User: A tryptophan sits in a strand of my target, alpha-L-fucosidase 2 from Sphingomonas. How do mutations in a nanobody change its fit to that region?

Target: MFDSHPSFQIDGNFGGTAGITEMLVLNRGELVDLLPALPAAWPNGSITGVRLRGGAEIDMIWRDGKLYSLQLRSVVGGSWILRHQQKEWRVTLSPISIYRF

Starting nanobody: QVQLQQSGGGLVQAGGSLRLSCAASGRTLDVIEIGWFRQAPGKEREFVGGINRIIDRTTYADSVRGRFTISRDDAKATVYLQMNSLKPEDTAVYYCATSEYYGRPTSPRNVDIWGQGTQVTVSS

Modelled complex:
Amino acid sequence: MFDSHPSFQIDGNFGGTAGITEMLVLNRGELVDLLPALPAAWPNGSITGVRLRGGAEIDMIWRDGKLYSLQLRSVVGGSWILRHQQKEWRVTLSPISIYRF
Amino acid sequence: QVQLQQSGGGLVQAGGSLRLSCAASGRTLDVIEIGWFRQAPGKEREFVGGINRIIDRTTYADSVRGRFTISRDDAKATVYLQMNSLKPEDTAVYYCATSEYYGRPTSPRNVDIWGQGTQVTVSS
Repeated sequence: MFDSHPSFQIDGNFGGTAGITEMLVLNRGELVDLLPALPAAWPNGSITGVRLRGGAEIDMIWRDGKLYSLQLRSVVGGSWILRHQQKEWRVTLSPISIYRF
Repeated sequence: QVQLQQSGGGLVQAGGSLRLSCAASGRTLDVIEIGWFRQAPGKEREFVGGINRIIDRTTYADSVRGRFTISRDDAKATVYLQMNSLKPEDTAVYYCATSEYYGRPTSPRNVDIWGQGTQVTVSS
């Protein structure tokens, strides 16, 4: 089945997109909310290069309004709690490492 | 620490079916994705398929797509590999696997924790 909607794609490193970024990735302390306010108009899409507190960067793909995949990269290492649709899990990374969801 | 205990397997005729189980114990909330691998004699372990418990994503190798189905029972912390339409080339030791560090156990080098292995033999 063809995707009937254009994919929404955004680079999280551009400063002019901060409000849109927080609808997709909202980071407070160690908690990272994934797709907390995803608009229904963007059922498929991706965001890349979103910087998190604590020295990580996240790329994310969503499909049909839901998280599909993500990559969390950290140079310094650290620990984050990811949350999606009321499910939480902790990710702990060594320096210079990558977590793939 | 997480441990993986496998069950199921055995001998079956071509065209038959088997279901493998992989029960996780210990810190099971840290287990996000369980992958299935297989190793035929003289070959390296190859990815068969996997399931992500957070988003219910299943992934399958091309050689098994449409014949194998992965499902889970969160109450039992168990993942199942349902194998249908089995062929002699499916004969292998099957392993379930996970990673606490890399997220996706889709390559043997990304696996931290292996189950003990379960022999599946498909006769013609």

Expert: That tryptophan is the target's W89, counting sequentially along each chain rather than by an antibody scheme. Every structure and effect here is a prediction, and none rests on a binding measurement. Each mutant is compared with the template, the best design so far.

User: What do L29N in CDR1 and Y102N in CDR3 do together?

Expert: They bring a predicted gain, and this mutant becomes the template. The starting nanobody has no reliable placement on the target. Now N102 brushes the target's T92, L93, S97 and I98, while N29 finds no lasting partner. Neither mutation can be credited alone.

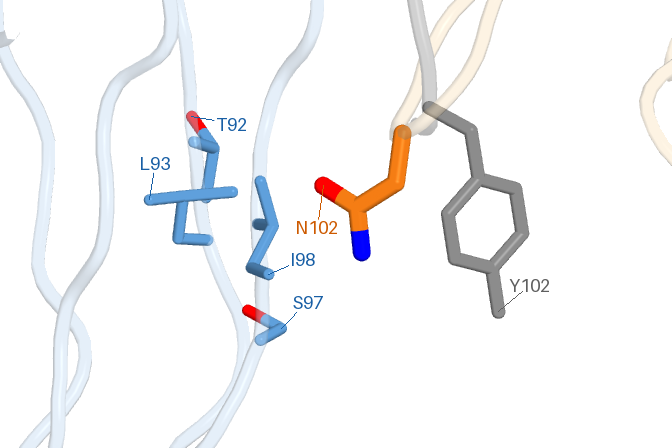
Y102N near the target's T92, L93, S97 and I98, with the old side chain gray, the new one orange and target residues blue. In every panel, a dashed line is a polar contact in that particular model; a bond that most other predictions lack is treated as absent in the text.

User: And I32V, in CDR1?

Expert: It is predicted to be advantageous and is kept. Both side chains rest against the target's W89 and F101. Valine is one carbon smaller, so it may fit more comfortably against these aromatic rings while preserving the hydrophobic contact.

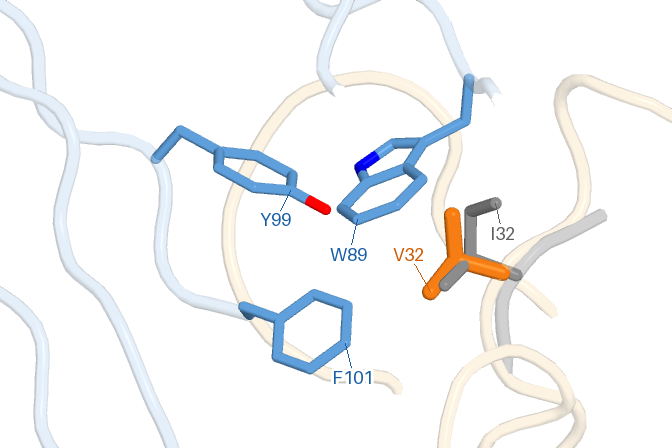
I32V with the target's W89, Y99 and F101.

User: What about D30S in the same loop?

Expert: It is predicted to be neutral, so the template stands. Either residue only grazes the target's R90, which suggests the negative charge contributes little. The binder's N29 gains a backbone hydrogen bond with R90, and its R53 bonds to the target's E88 backbone, without improving the ranking.

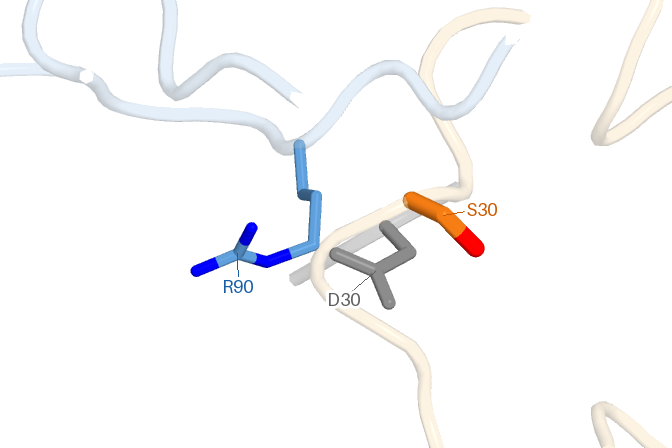
D30S beside the target's R90.

User: How does R57Y fare in CDR2?

Expert: It is a large predicted loss. R57 donates a hydrogen bond to the backbone of the target's Y68, and with tyrosine the nanobody can no longer be placed reliably. Arginine's long, flexible reach probably provides an anchor that a rigid ring cannot.

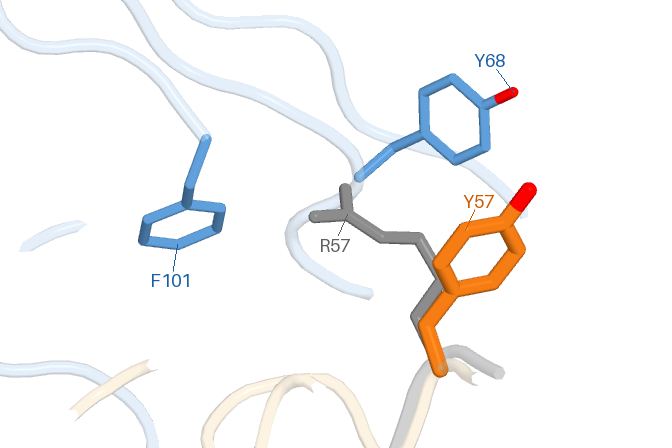
R57Y with the target's Y68 and F101.

User: What happens with N102M in CDR3?

Expert: The mutant ranks lower. Asparagine lightly touches the target's L93, S97 and I98, whereas methionine holds no steady contact. A short polar residue may suit this edge better, though such faint contacts are thin evidence.

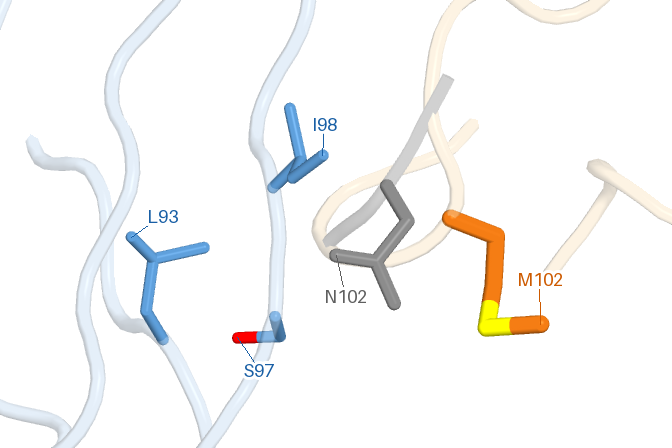
N102M near the target's L93, S97 and I98.

User: And N52G, in CDR2?

Expert: This is predicted to be strongly deleterious. N52 lies against the target's F101, and glycine has no side chain to maintain that contact. It may also loosen the loop.

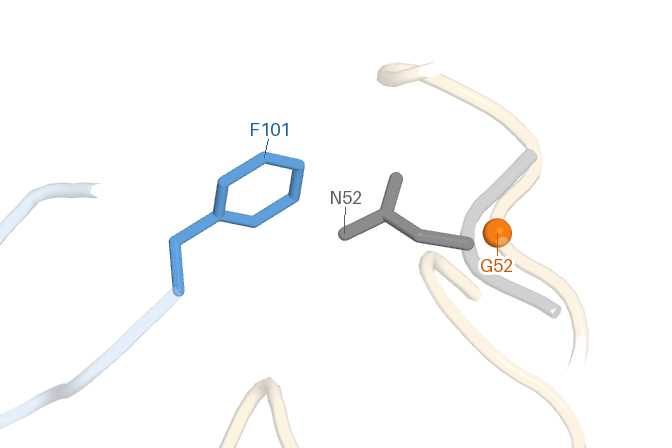
N52G beside the target's F101.

User: What does G103K do in CDR3?

Expert: The nanobody is predicted to bind more weakly. Glycine's slight contact with the target's R100 disappears, and the binder's R104 leaves the target's F101, although N102 settles against the target's L93. Adding a side chain here seems to shift the loop.

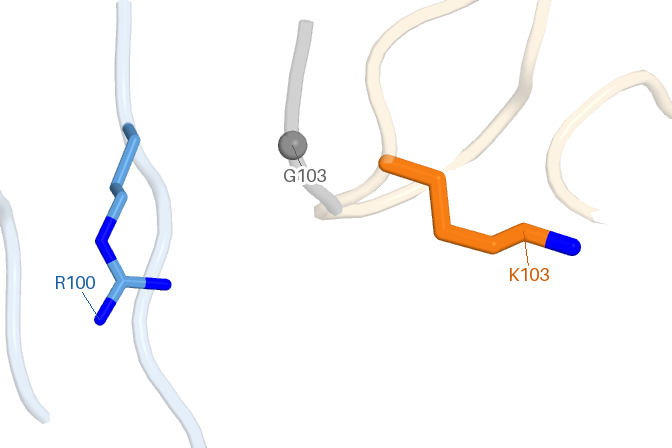
G103K beside the target's R100.

User: And G103L?

Expert: It is predicted to be severely damaging. Glycine just reaches the target's R100, but leucine leaves no dependable pose at all. Since both charged and hydrophobic replacements lose, this template probably needs glycine's small size or backbone freedom.

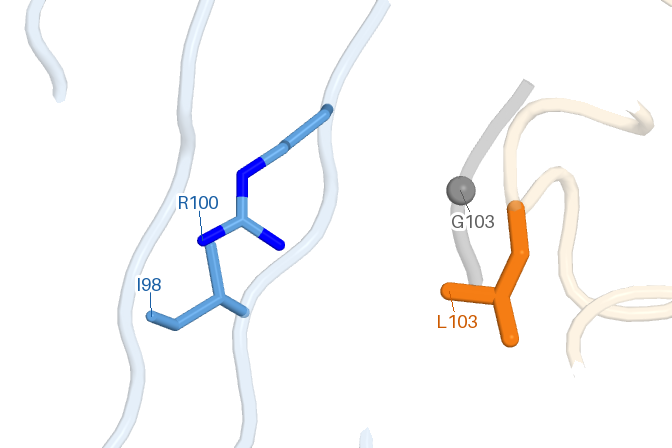
G103L with the target's I98 and R100.

User: What about R53L in CDR2?

Expert: That is a predicted loss. The backbone of R53 hydrogen-bonds to the target's K87, which leucine only skims. Any residue has a backbone, so arginine's side chain may help position it, perhaps through attraction to the target's acidic E88.

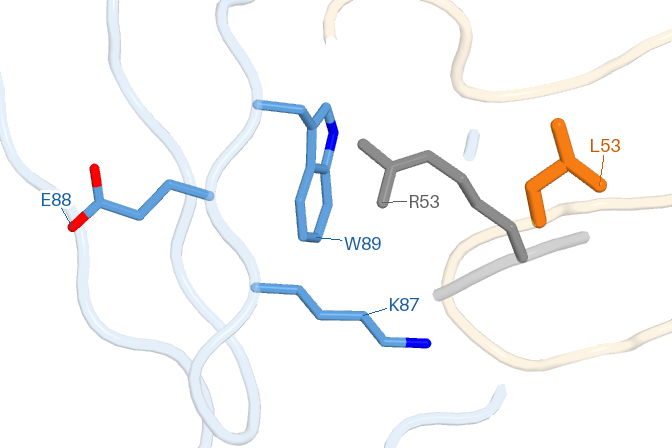
R53L with the target's K87, E88 and W89.

User: Suppose N29L is combined with R53W?

Expert: The pair ranks far lower. W53 retains the backbone bond to the target's K87, and L29 adds R90 to light contacts with the target's E88 and W89. Farther away, the binder's R104 loses the target's F101. Neither mutation is isolated, but keeping that backbone bond is evidently insufficient.

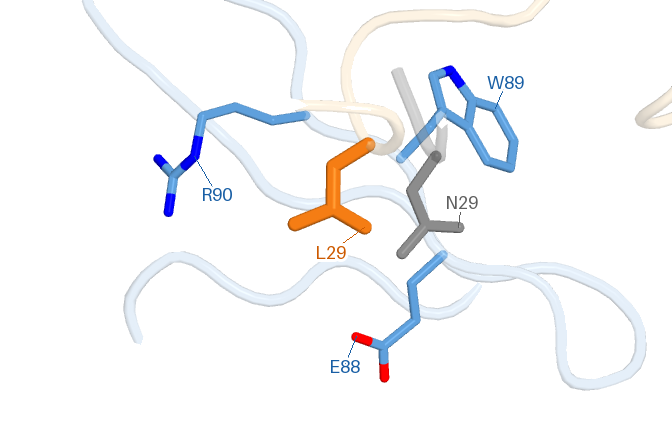
N29L with the target's E88, W89 and R90.

User: How about Y101G with G103L, both in CDR3?

Expert: Together they are predicted to be tolerated, with no gain, so the template stays. The binder loses faint contacts from Y101 to the target's T92 and Y99, and from G103 to the target's R100. However, N102 now lies against the target's I98 and Y99 and bonds to the I98 backbone. G103L alone is very costly, so the new glycine may let the loop rearrange around leucine.

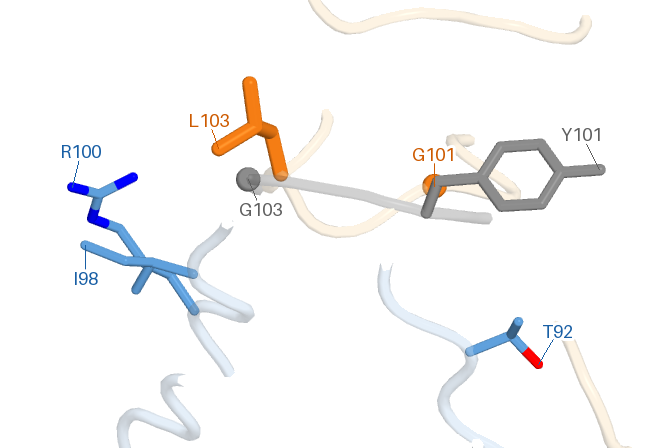
Y101G and G103L with the target's T92, I98 and R100.

User: What does R104K do in that loop?

Expert: It is predicted to be beneficial and joins the template. Lysine keeps arginine's contact with the target's F101, and both K104 and G103 now form backbone hydrogen bonds with the target's R100. The slimmer side chain may let CDR3 draw closer to this strand.

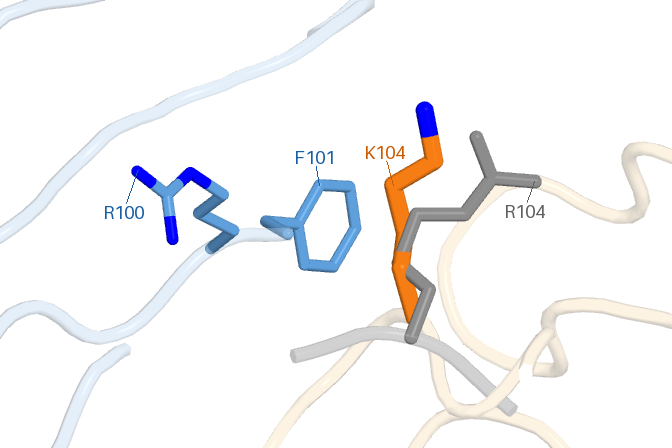
R104K with the target's R100 and F101.

User: And V32I with the CDR3 mutation E100Y?

Expert: The result is a large predicted loss. I32 still meets the target's W89 and F101, and the binder's Y100 brushes the target's Y99, where glutamate had no stable partner. The backbone bond from G103 to the target's R100 gives way to one from N102, and K104 leans on R100. The binder's I54 also loses the target's H84. The earlier preference for valine suggests V32I contributes, but the share of E100Y is unknown.

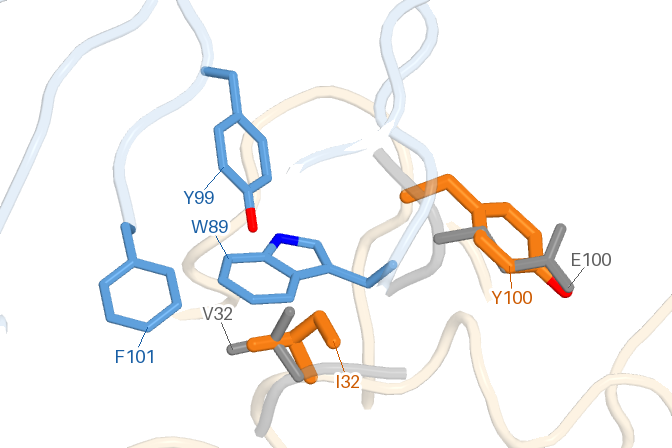
V32I and E100Y with the target's W89, Y99 and F101.

User: What about D30S together with P105V in CDR3?

Expert: This mutant ranks higher and becomes the template. S30 grazes the target's R90 but loses aspartate's slight contact with W89, and position 105 has no steady contact either way. The binder's N29 gains a backbone bond with R90, and its D56 forms a salt bridge with the target's K87 as I54 leaves that lysine. D30S alone is neutral on an earlier template, so replacing the rigid proline may help indirectly, but P105V is not isolated.

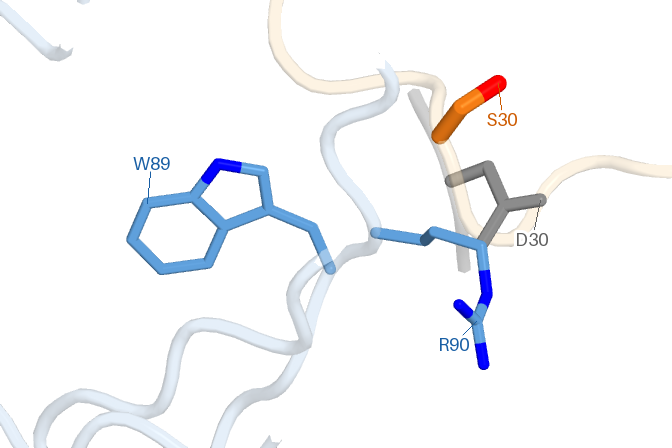
D30S with the target's W89 and R90.

User: How do N29R and G103L fare together?

Expert: They are predicted to be highly deleterious. In the template, N29 pairs its backbone with the target's R90, and G103 with the target's R100. The mutant has no reliable pose. G103L could account for this, given its effect alone, so arginine at 29 cannot be judged separately.

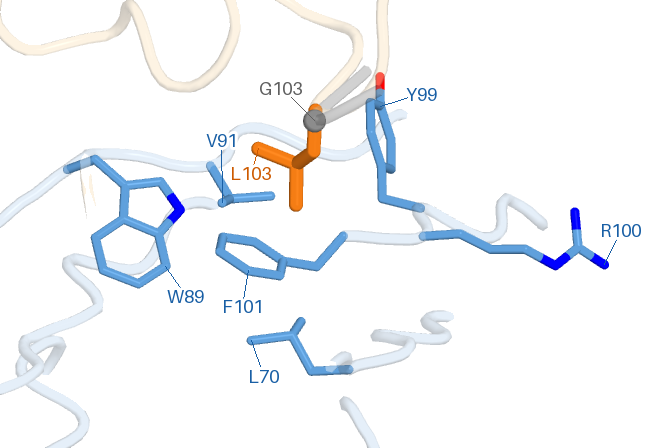
G103L with the target's L70, W89, V91, Y99, R100 and F101.

User: And N29L by itself?

Expert: The mutant is predicted to bind more tightly and is the new template. Leucine preserves the backbone bond with the target's R90 and adds packing against E88, W89 and R90, plausibly using the ring and the nonpolar stems of the charged residues. This points toward R53W as the problem in the earlier pair, although the template differs.

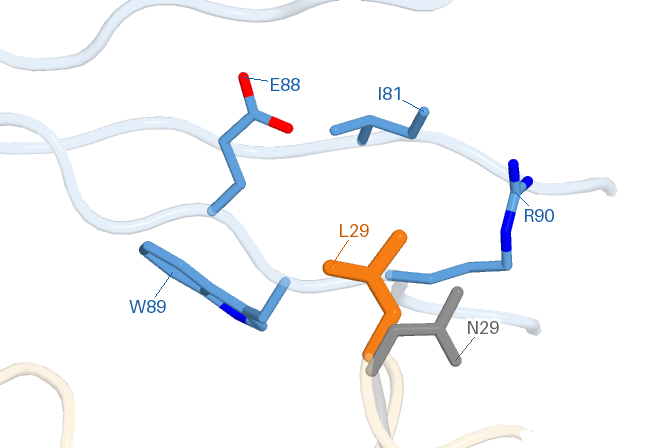
N29L with the target's I81, E88, W89 and R90.

User: What happens with R53E?

Expert: It is predicted to be very damaging. The backbone bond to the target's K87 survives, but arginine's bond to the target's E88 backbone goes. So do the L29 backbone bond with R90 and the D56 salt bridge with K87. New contacts, from the binder's S30 to E88 and from I54 to the target's H84 and K87, do not compensate. Glutamate cannot donate arginine's hydrogen bond and may be repelled by E88.

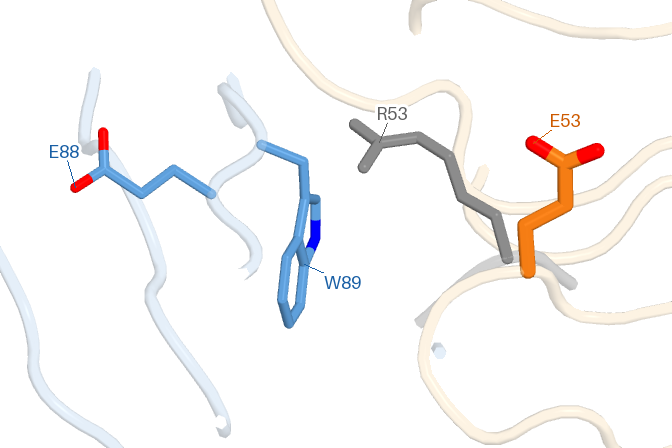
R53E with the target's E88 and W89.

User: Which design comes out best overall?

Expert: The last template, which ranks far above the start and has a confidently predicted interface. It carries D30S, I32V, Y102N, R104K and P105V, with the original L29 restored.

Final nanobody: QVQLQQSGGGLVQAGGSLRLSCAASGRTLSVVEIGWFRQAPGKEREFVGGINRIIDRTTYADSVRGRFTISRDDAKATVYLQMNSLKPEDTAVYYCATSEYNGKVTSPRNVDIWGQGTQVTVSS

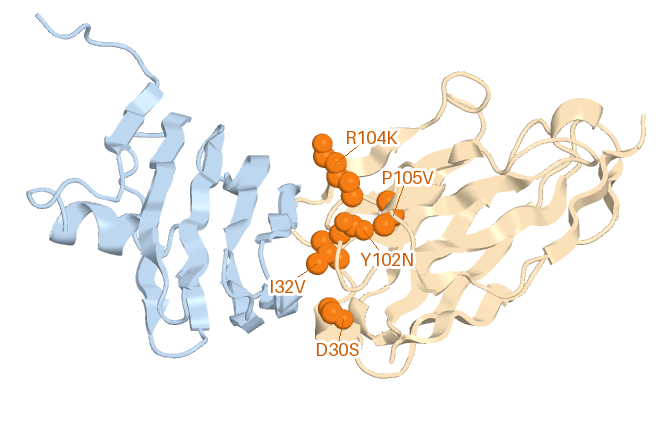
The final complex, with the target pale blue, the binder pale orange and side chains that differ from the start as orange spheres.

User: So what does this target want from a binder?

Expert: The predictions favor nonpolar packing around the target's W89 and F101. The binder's V32 and I54 touch both, L29 covers W89, and K104 rests on F101. Its I55 meets the target's L67 and F101, and its Y101 meets the target's T92. Valine is preferred to isoleucine at 32, and lysine to arginine at 104.

Around that core, they favor hydrogen bonds to the target's backbone: from R57 to Y68, from R53 to E88, and from the L29 backbone to R90. The binder's acidic D56 pairs with the target's K87, although the framework's R72 places a like charge nearby.

They also favor keeping asparagine at 52 and 102 and glycine at 103. The changes to avoid are leucine, glutamate and probably tryptophan at 53, tyrosine at 57, glycine at 52, methionine at 102, and a bulky residue at 103 unless the loop can make room for it.